Designing a minibinder against phosphodiesterase subunit delta

A tryptophan is the bulkiest residue at this site on retinal rod rhodopsin-sensitive cGMP 3',5'-cyclic phosphodiesterase subunit delta. It sits on a strand just after two glutamates, near a stretch of loop and short helix. The starting binder was an 89-residue miniprotein. All structures and changes in binding described here were computed, not measured.

Target sequence: MADQANRAKTILKGFKLNWMNLRDGESGKVLWQGIDDLSAPGVEHQAQVPKKILKCKSVSREINFSSTEKMEKFRLEQKVFFKGQCLEEWYFEFGFVIPNSTNTWQSLIEAAPENQMMSASVLNGNIVIETKFFDDDLLVSTSTVRLFYV

Starting binder: MSYAEELLERLRAATTPEGQIAVIREMERYANQNPETYPEVKKLLLIWWAENDNLSPKVLALLTRVIRELKEKVDFMYGNPGRKKKPLQ

Predicted starting complex, target first:
């Protein structure tokens, strides 16, 4: 218990989100870029993304991160909340992280079917993405980002 | 205009919590009787929720329960569209 809590703090201290891109999965065109560390806990981050991202069949997400610590199985659990109601859950696995490394992690996010998609006006300011960062079963951090569609 | 959209218009017109509850329950009943409409009814309730920031506690409790149950039905029928295996590293 205490050793796992100390390990989580050590991993978090050595972790840095350097940048992130969101690209149209069909065209490859960059739609959004961020250099703020949206993984930092303790504050609700805000991100402004273009409305046209909602029209993509898929979105390619590239995350560049650095870690001083080895991780056996780096992974994310993400929940998409609308006004506090969980609407979607996503799971992504990077895997093994070499100590003192910098990595680019590409993930594909497929859009919901069109009959389930809501407009930017409905979603704007009502979507919070909760991200839980794990090394295997060890929770390292939880962060939240509120989305605005511009 | 679908019947679900007519129900949304009735929900928008309801001025009391009791009236709102009655229409939400009718939307729930309609969706359960017409399972192909689960995604549409869920979407319309979310739209109405976006339009109303100060719902009574009883209305909010019903609304969130109904949306959660509709989400479960949609996920069962169509799979969870947000669940993905890691595609690339």
């Amino acid at each position: 218990m205490a050793d796992q809590a100390n390990r989580a703090k050590t991993i978090l201290k050595g972790f840095k989100l350097n940048w992130m891109n969101l690209r149209d999965g069909e065209s490859g065109k960059v739609l959004w870029q961020g250099i703020d560390d949206l993984s930092a806990p303790g504050v609700e981050h805000q991100a402004q993304v273009p409305k046209k991202i909602l029209k993509c069949k898929s979105v390619s997400r590239e995350i560049n991160f650095s870690s001083t610590e080895k991780m056996e199985k780096f992974r994310l659990e993400q929940k998409v909340f609308f006004k506090g109601q969980c609407l979607e859950e996503w799971y992504f696995e990077f895997g093994f992280v070499i100590p003192n490394s910098t990595n680019t992690w590409q993930s594909l996010i497929e859009a919901a079917p069109e009959n389930q998609m809501m407009s930017a006006s409905v979603l704007n300011g009502n979507i919070v993405i909760e991200t839980k960062f794990f090394d295997d079963d060890l929770l390292v951090s939880t962060s939240t980002v509120r989305l605005f569609y511009v | 205009m679908s019947y679900a959209e007519e129900l949304l218009e009735r929900l928008r017109a309801a001025t009391t919590p009791e009236g709102q509850i009655a229409v939400i329950r009718e939307m729930e009943r309609y969706a359960n009787q017409n399972p192909e409409t689960y995604p549409e009814v869920k979407k319309l309730l979310l739209i109405w929720w976006a339009e109303n920031d100060n719902l009574s506690p009883k209305v909010l409790a019903l609304l969130t329960r109904v949306i959660r149950e509709l989400k479960e039905k949609v996920d069962f029928m169509y799979g969870n569209p947000g669940r993905k295996k890691k595609p690339l590293q």

At the outset, the binder's third helix rested on target Phe82, Met118 and Val122, its fourth lay along target Gln85 to Leu87, and binder Asp53 formed a salt bridge with target Lys83. Each mutant was made from the best design so far and compared with it; edits always refer to the binder.

Val74Ala was predicted to bind more weakly. The valine, in the loop after the fourth helix, had only grazed target Gln116, and the mutant could not be placed reliably. So faint a contact does not explain the loss.

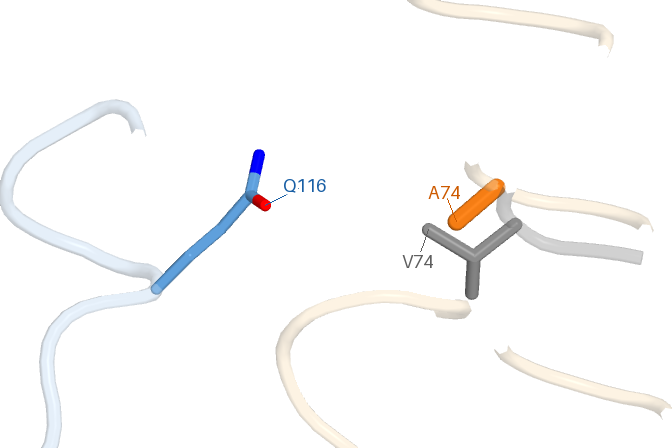
Val74Ala beside target Gln116, with the old side chain gray, the new one orange and target residues blue. In every panel, a dashed line is a polar contact in that particular model; only those that persist from model to model count as bonds in the text.

With Asp75Pro, predicted binding was stronger, and the edit was kept. This loop aspartate had no lasting contact, and the proline merely brushed target Glu88 and Ala112. But the binder shifted: its Pro39, Lys43 and Phe76 gained packing against target Gln116, Met118 and Phe82, respectively, while Lys43 lost a hydrogen bond to the target Met117 backbone. Proline may have stiffened the loop favorably, or removed a charge unwelcome near target Glu88.

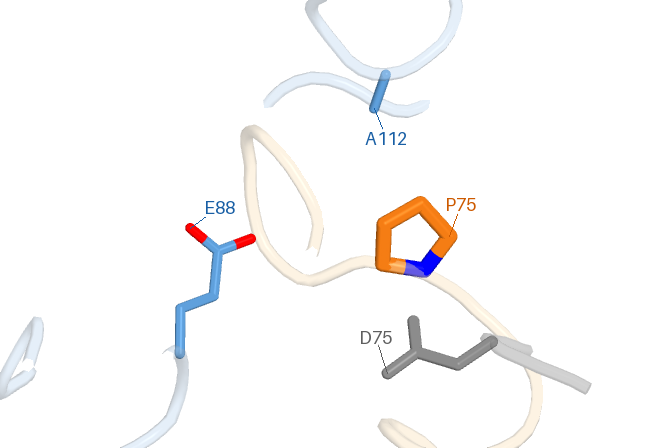
Asp75Pro with target Glu88 and Ala112, the old binder superposed on the new pose.

Leu46Ile was expected to help and was carried forward too. Both side chains packed from the third helix against target Phe82 and Met118. The contacts offer no explanation, though isoleucine's earlier branch may fit this greasy patch better.

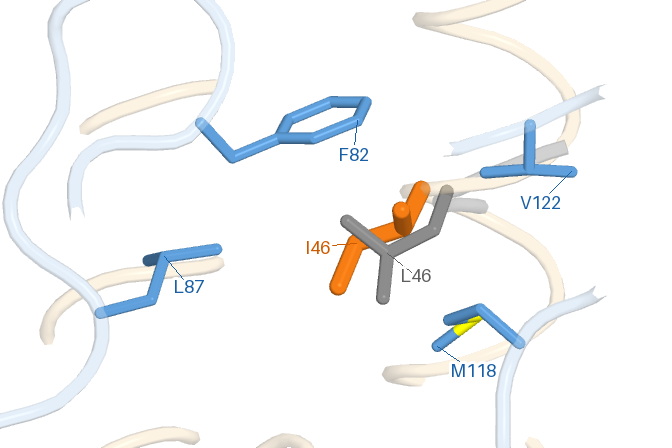
Leu46Ile among target Phe82, Leu87, Met118 and Val122.

Asn80Ala was predicted to bind far more weakly. The loop asparagine had hydrogen-bonded to the backbone of target Glu89, whereas alanine made no stable contact. The pose moved, and binder Pro81 lost its backbone hydrogen bond with target Tyr91, suggesting that the asparagine held this loop against the strand.

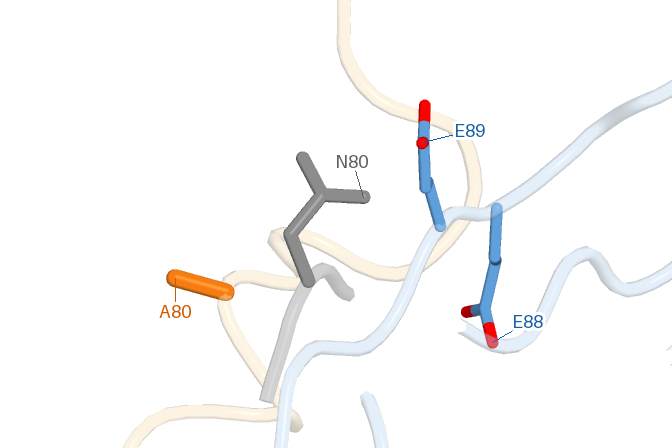
Asn80Ala near target Glu88 and Glu89.

Lys43Phe + Leu88Val weakened predicted binding. On the third helix, phenylalanine retained the lysine's packing on target Met118 but could not supply its hydrogen bond to the target Asn115 backbone. Binder position 88, in the tail, had no steady contact either way. The missing bond is a plausible cause, but the edits were not separated.

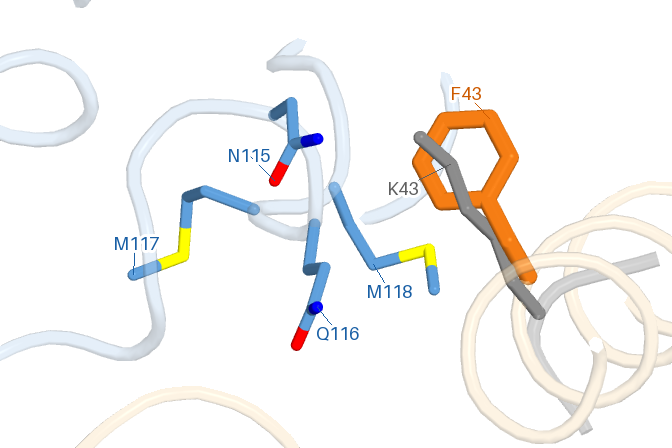
Lys43Phe with target Asn115, Gln116, Met117 and Met118.

Pro81Arg was expected to hurt. The loop proline had lain against target Trp90 and Phe92 and shared a backbone hydrogen bond with target Tyr91. Arginine packed instead on target Ile109 in an altered pose, and binder Asn80 lost its bond to target Glu89. A compact ring probably suits this aromatic surface better than a long, charged chain.

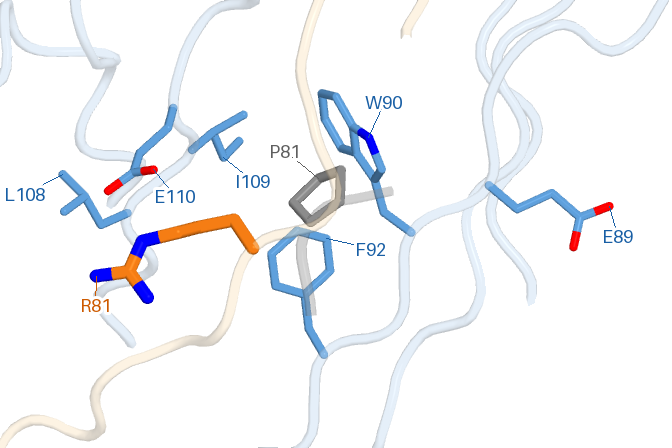
Pro81Arg with target Glu89, Trp90, Phe92, Leu108, Ile109 and Glu110.

For Ala50Arg, predicted binding was much weaker. The alanine had tucked from the third helix against target Val122; with arginine, no dependable pose emerged. There is probably too little room here for a large charged group.

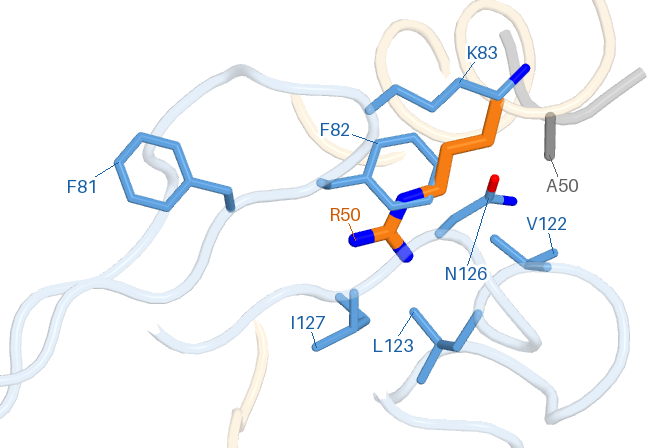
Ala50Arg, overlaid on the earlier design's pose, near target Phe82, Lys83, Val122 and Leu123.

Asp53Phe also brought a large predicted loss. The loop aspartate's salt bridge with target Lys83 gave way to a glancing touch, and the distant bond from binder Asn80 to target Glu89 disappeared. The lysine appears to need a countercharge, which phenylalanine cannot offer.

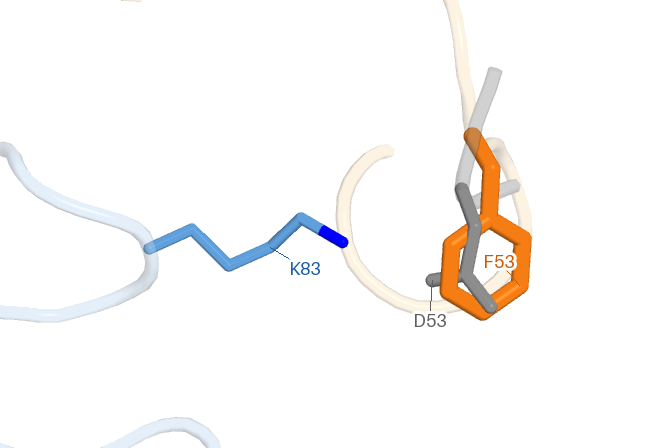
Asp53Phe beside target Lys83.

Asp53Gly + Tyr78Trp was expected to hurt badly. Glycine gave up the salt bridge with target Lys83. In the binder's long loop, tryptophan preserved the tyrosine's backbone hydrogen bond to target Glu88 and packing on target Trp90, but not its packing on target Ile109, Ala111 and Met117. The binder moved, bringing its Pro87 onto target Phe94, while its Trp49, Asn80 and Pro81 lost hydrogen bonds. Either edit could have been responsible.

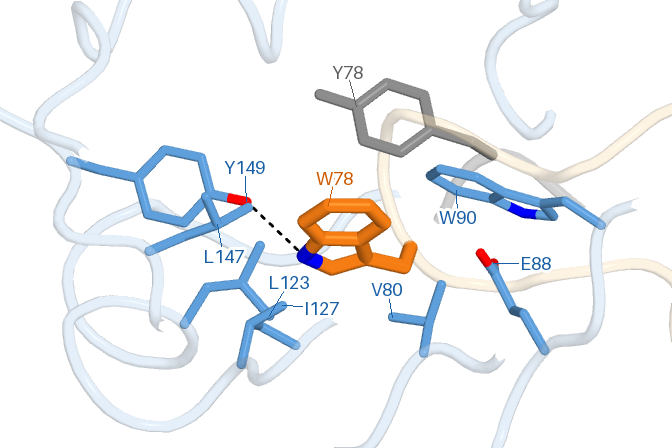
Tyr78Trp near target Glu88, Trp90, Leu123 and Ile127, the old binder superposed on the new pose.

Ile46Tyr was predicted to bind far less tightly. Isoleucine had fitted against target Phe82 and Met118, but the tyrosine mutant had no convincing placement. Since leucine also fitted, this patch seems to take a medium aliphatic chain more readily than a larger ring with a hydroxyl.

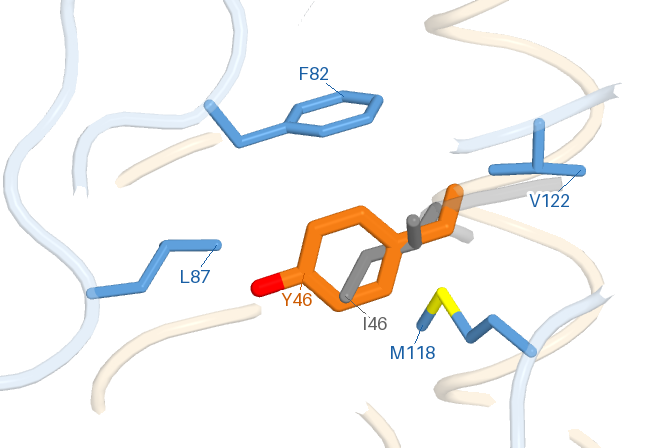
Ile46Tyr among target Phe82, Leu87, Met118 and Val122.

Predicted binding fell sharply with Asn80Arg + Pro81Lys. The hydrogen bonds to target Glu89 and Tyr91 vanished, along with firm packing on target Trp90 and Phe92. In a displaced pose, arginine only skimmed target Glu88 and Glu110, lysine skimmed target Trp90 and Leu108, and binder Met77 left target Met117. Nearby glutamates apparently did not make positive charges adequate replacements.

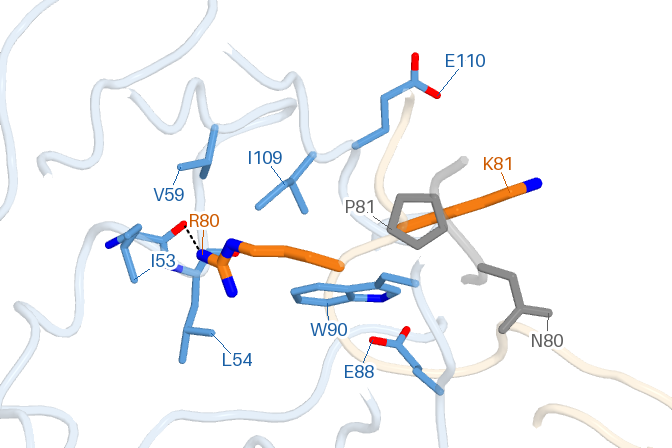
Asn80Arg + Pro81Lys near target Glu88, Trp90, Ile109 and Glu110.

Asp53Glu left predicted binding about the same and was not adopted. Glutamate maintained the salt bridge with target Lys83, although binder Trp49 lost its backbone hydrogen bond to that residue. Taken with the phenylalanine and glycine mutants, this suggests that charge matters more than length here.

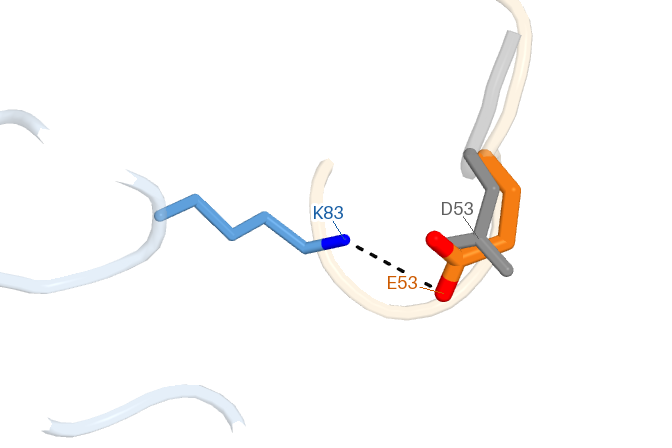
Asp53Glu beside target Lys83.

Gly79Ala was expected to hurt a great deal. The glycine's backbone had hydrogen-bonded to target Glu88; alanine paired instead with the backbone of target Glu110, and binder Pro81 lost its bond with target Tyr91. The loop may need a bend, or a close approach, that only glycine allows.

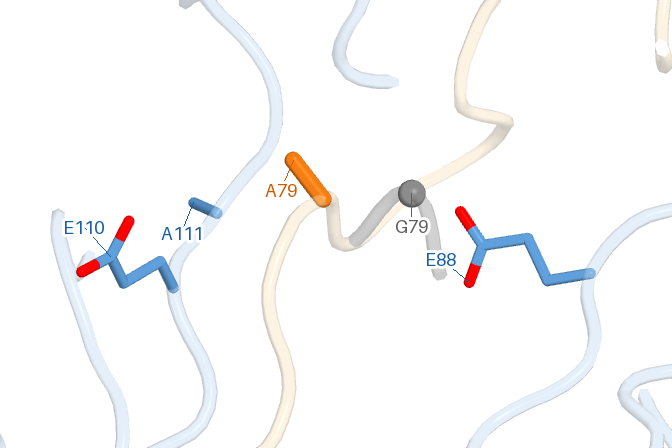
Gly79Ala with target Glu88, Glu110 and Ala111.

Arg29Ala + Arg68Glu was predicted to bind more tightly and became the best design so far. Binder position 29, on the second helix, had no steady contact before or after. On the fourth helix, arginine had grazed target Gln85, and glutamate grazed both it and target Cys86. Binder Thr64 gained packing and a backbone hydrogen bond with target Gln85. That helix may have seated better, but neither edit can be credited alone.

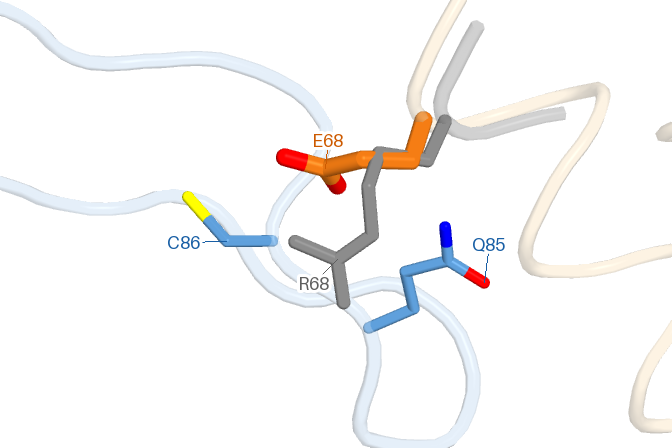
Arg68Glu beside target Gln85 and Cys86.

With Lys71Met + Asn80Ala, predicted binding was far weaker. Methionine packed from the fourth helix on target Leu87, as lysine had, while alanine lost the asparagine's hydrogen bond and packing with target Glu89. Binder Lys43 also lost a bond to the target Met117 backbone, and binder Met77 came off target Met118. Asn80Ala alone had been similarly costly, making it the likelier cause.

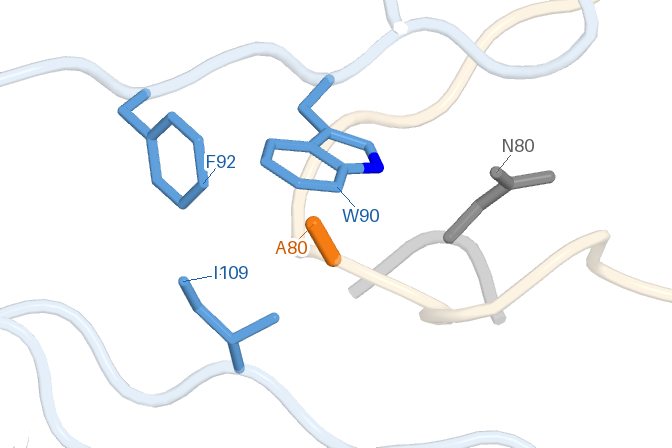
Asn80Ala near target Trp90, Phe92 and Ile109, the old binder superposed on the new pose.

Phe76Leu + Met77Glu produced a steep drop in predicted binding. These loop residues had together covered target Leu87, Met117, Met118, Leu123 and Ile127. Both had made backbone hydrogen bonds to target Glu88, and the methionine another with target Ala112. Neither replacement held a contact. The pose changed, binder Tyr78 let go of target Glu88 and Trp90, and binder Lys43 left target Met118. A smaller hydrophobe and an acid probably suit this greasy, glutamate-containing surface poorly, though their shares are unknown.

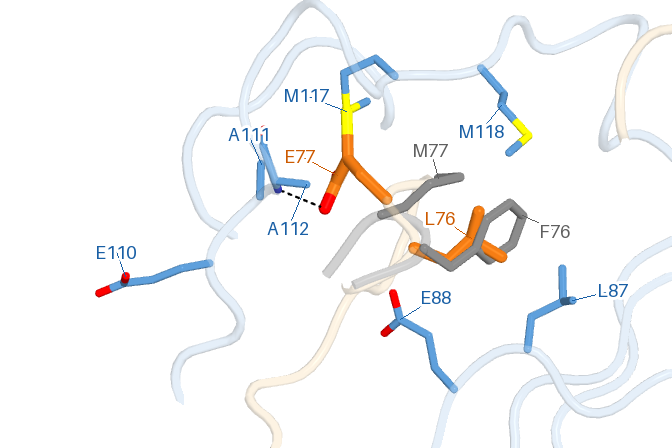
Phe76Leu + Met77Glu with target Leu87, Glu88, Glu110, Ala111, Ala112, Met117 and Met118.

The best design overall carried Arg29Ala + Leu46Ile + Arg68Glu + Asp75Pro. It was predicted to bind far more tightly than the start, with a confidently modelled interface.

Final binder: MSYAEELLERLRAATTPEGQIAVIREMEAYANQNPETYPEVKKLLIIWWAENDNLSPKVLALLTRVIEELKEKVPFMYGNPGRKKKPLQ

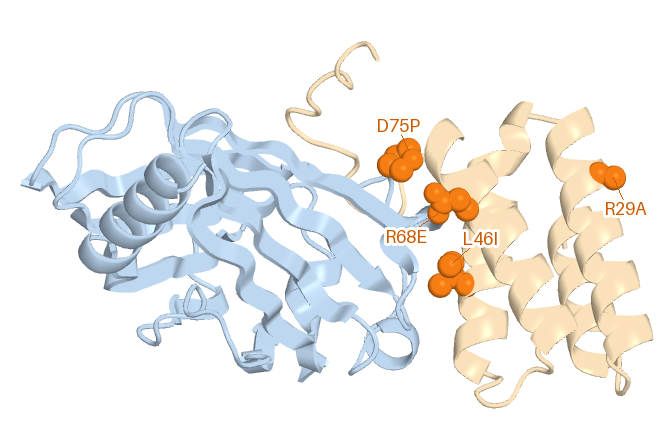
The final complex, target pale blue and binder pale orange, with side chains that differ from the start as orange spheres.

For this target, the predictions favor a binder loop that offers successive backbone hydrogen bonds to target Glu88, from binder positions 76 to 79. Within that loop, binder Phe76, Met77 and Tyr78 supply hydrophobic bulk, Gly79 a tight fit, Asn80 a bond to the target Glu89 backbone, and Pro81 a ring against target Trp90 and Phe92. Proline is preferred to aspartate just upstream, at binder position 75.

Elsewhere on the binder, the predictions favor isoleucine at 46 against target Phe82 and Met118, a small residue at 50 against target Val122, an acid at 53 for target Lys83, and probably a hydrogen-bond donor at 43. They argue against bulk at 46 or 50, losing the charge at 53, adding a side chain at 79, and long basic residues at 80 and 81.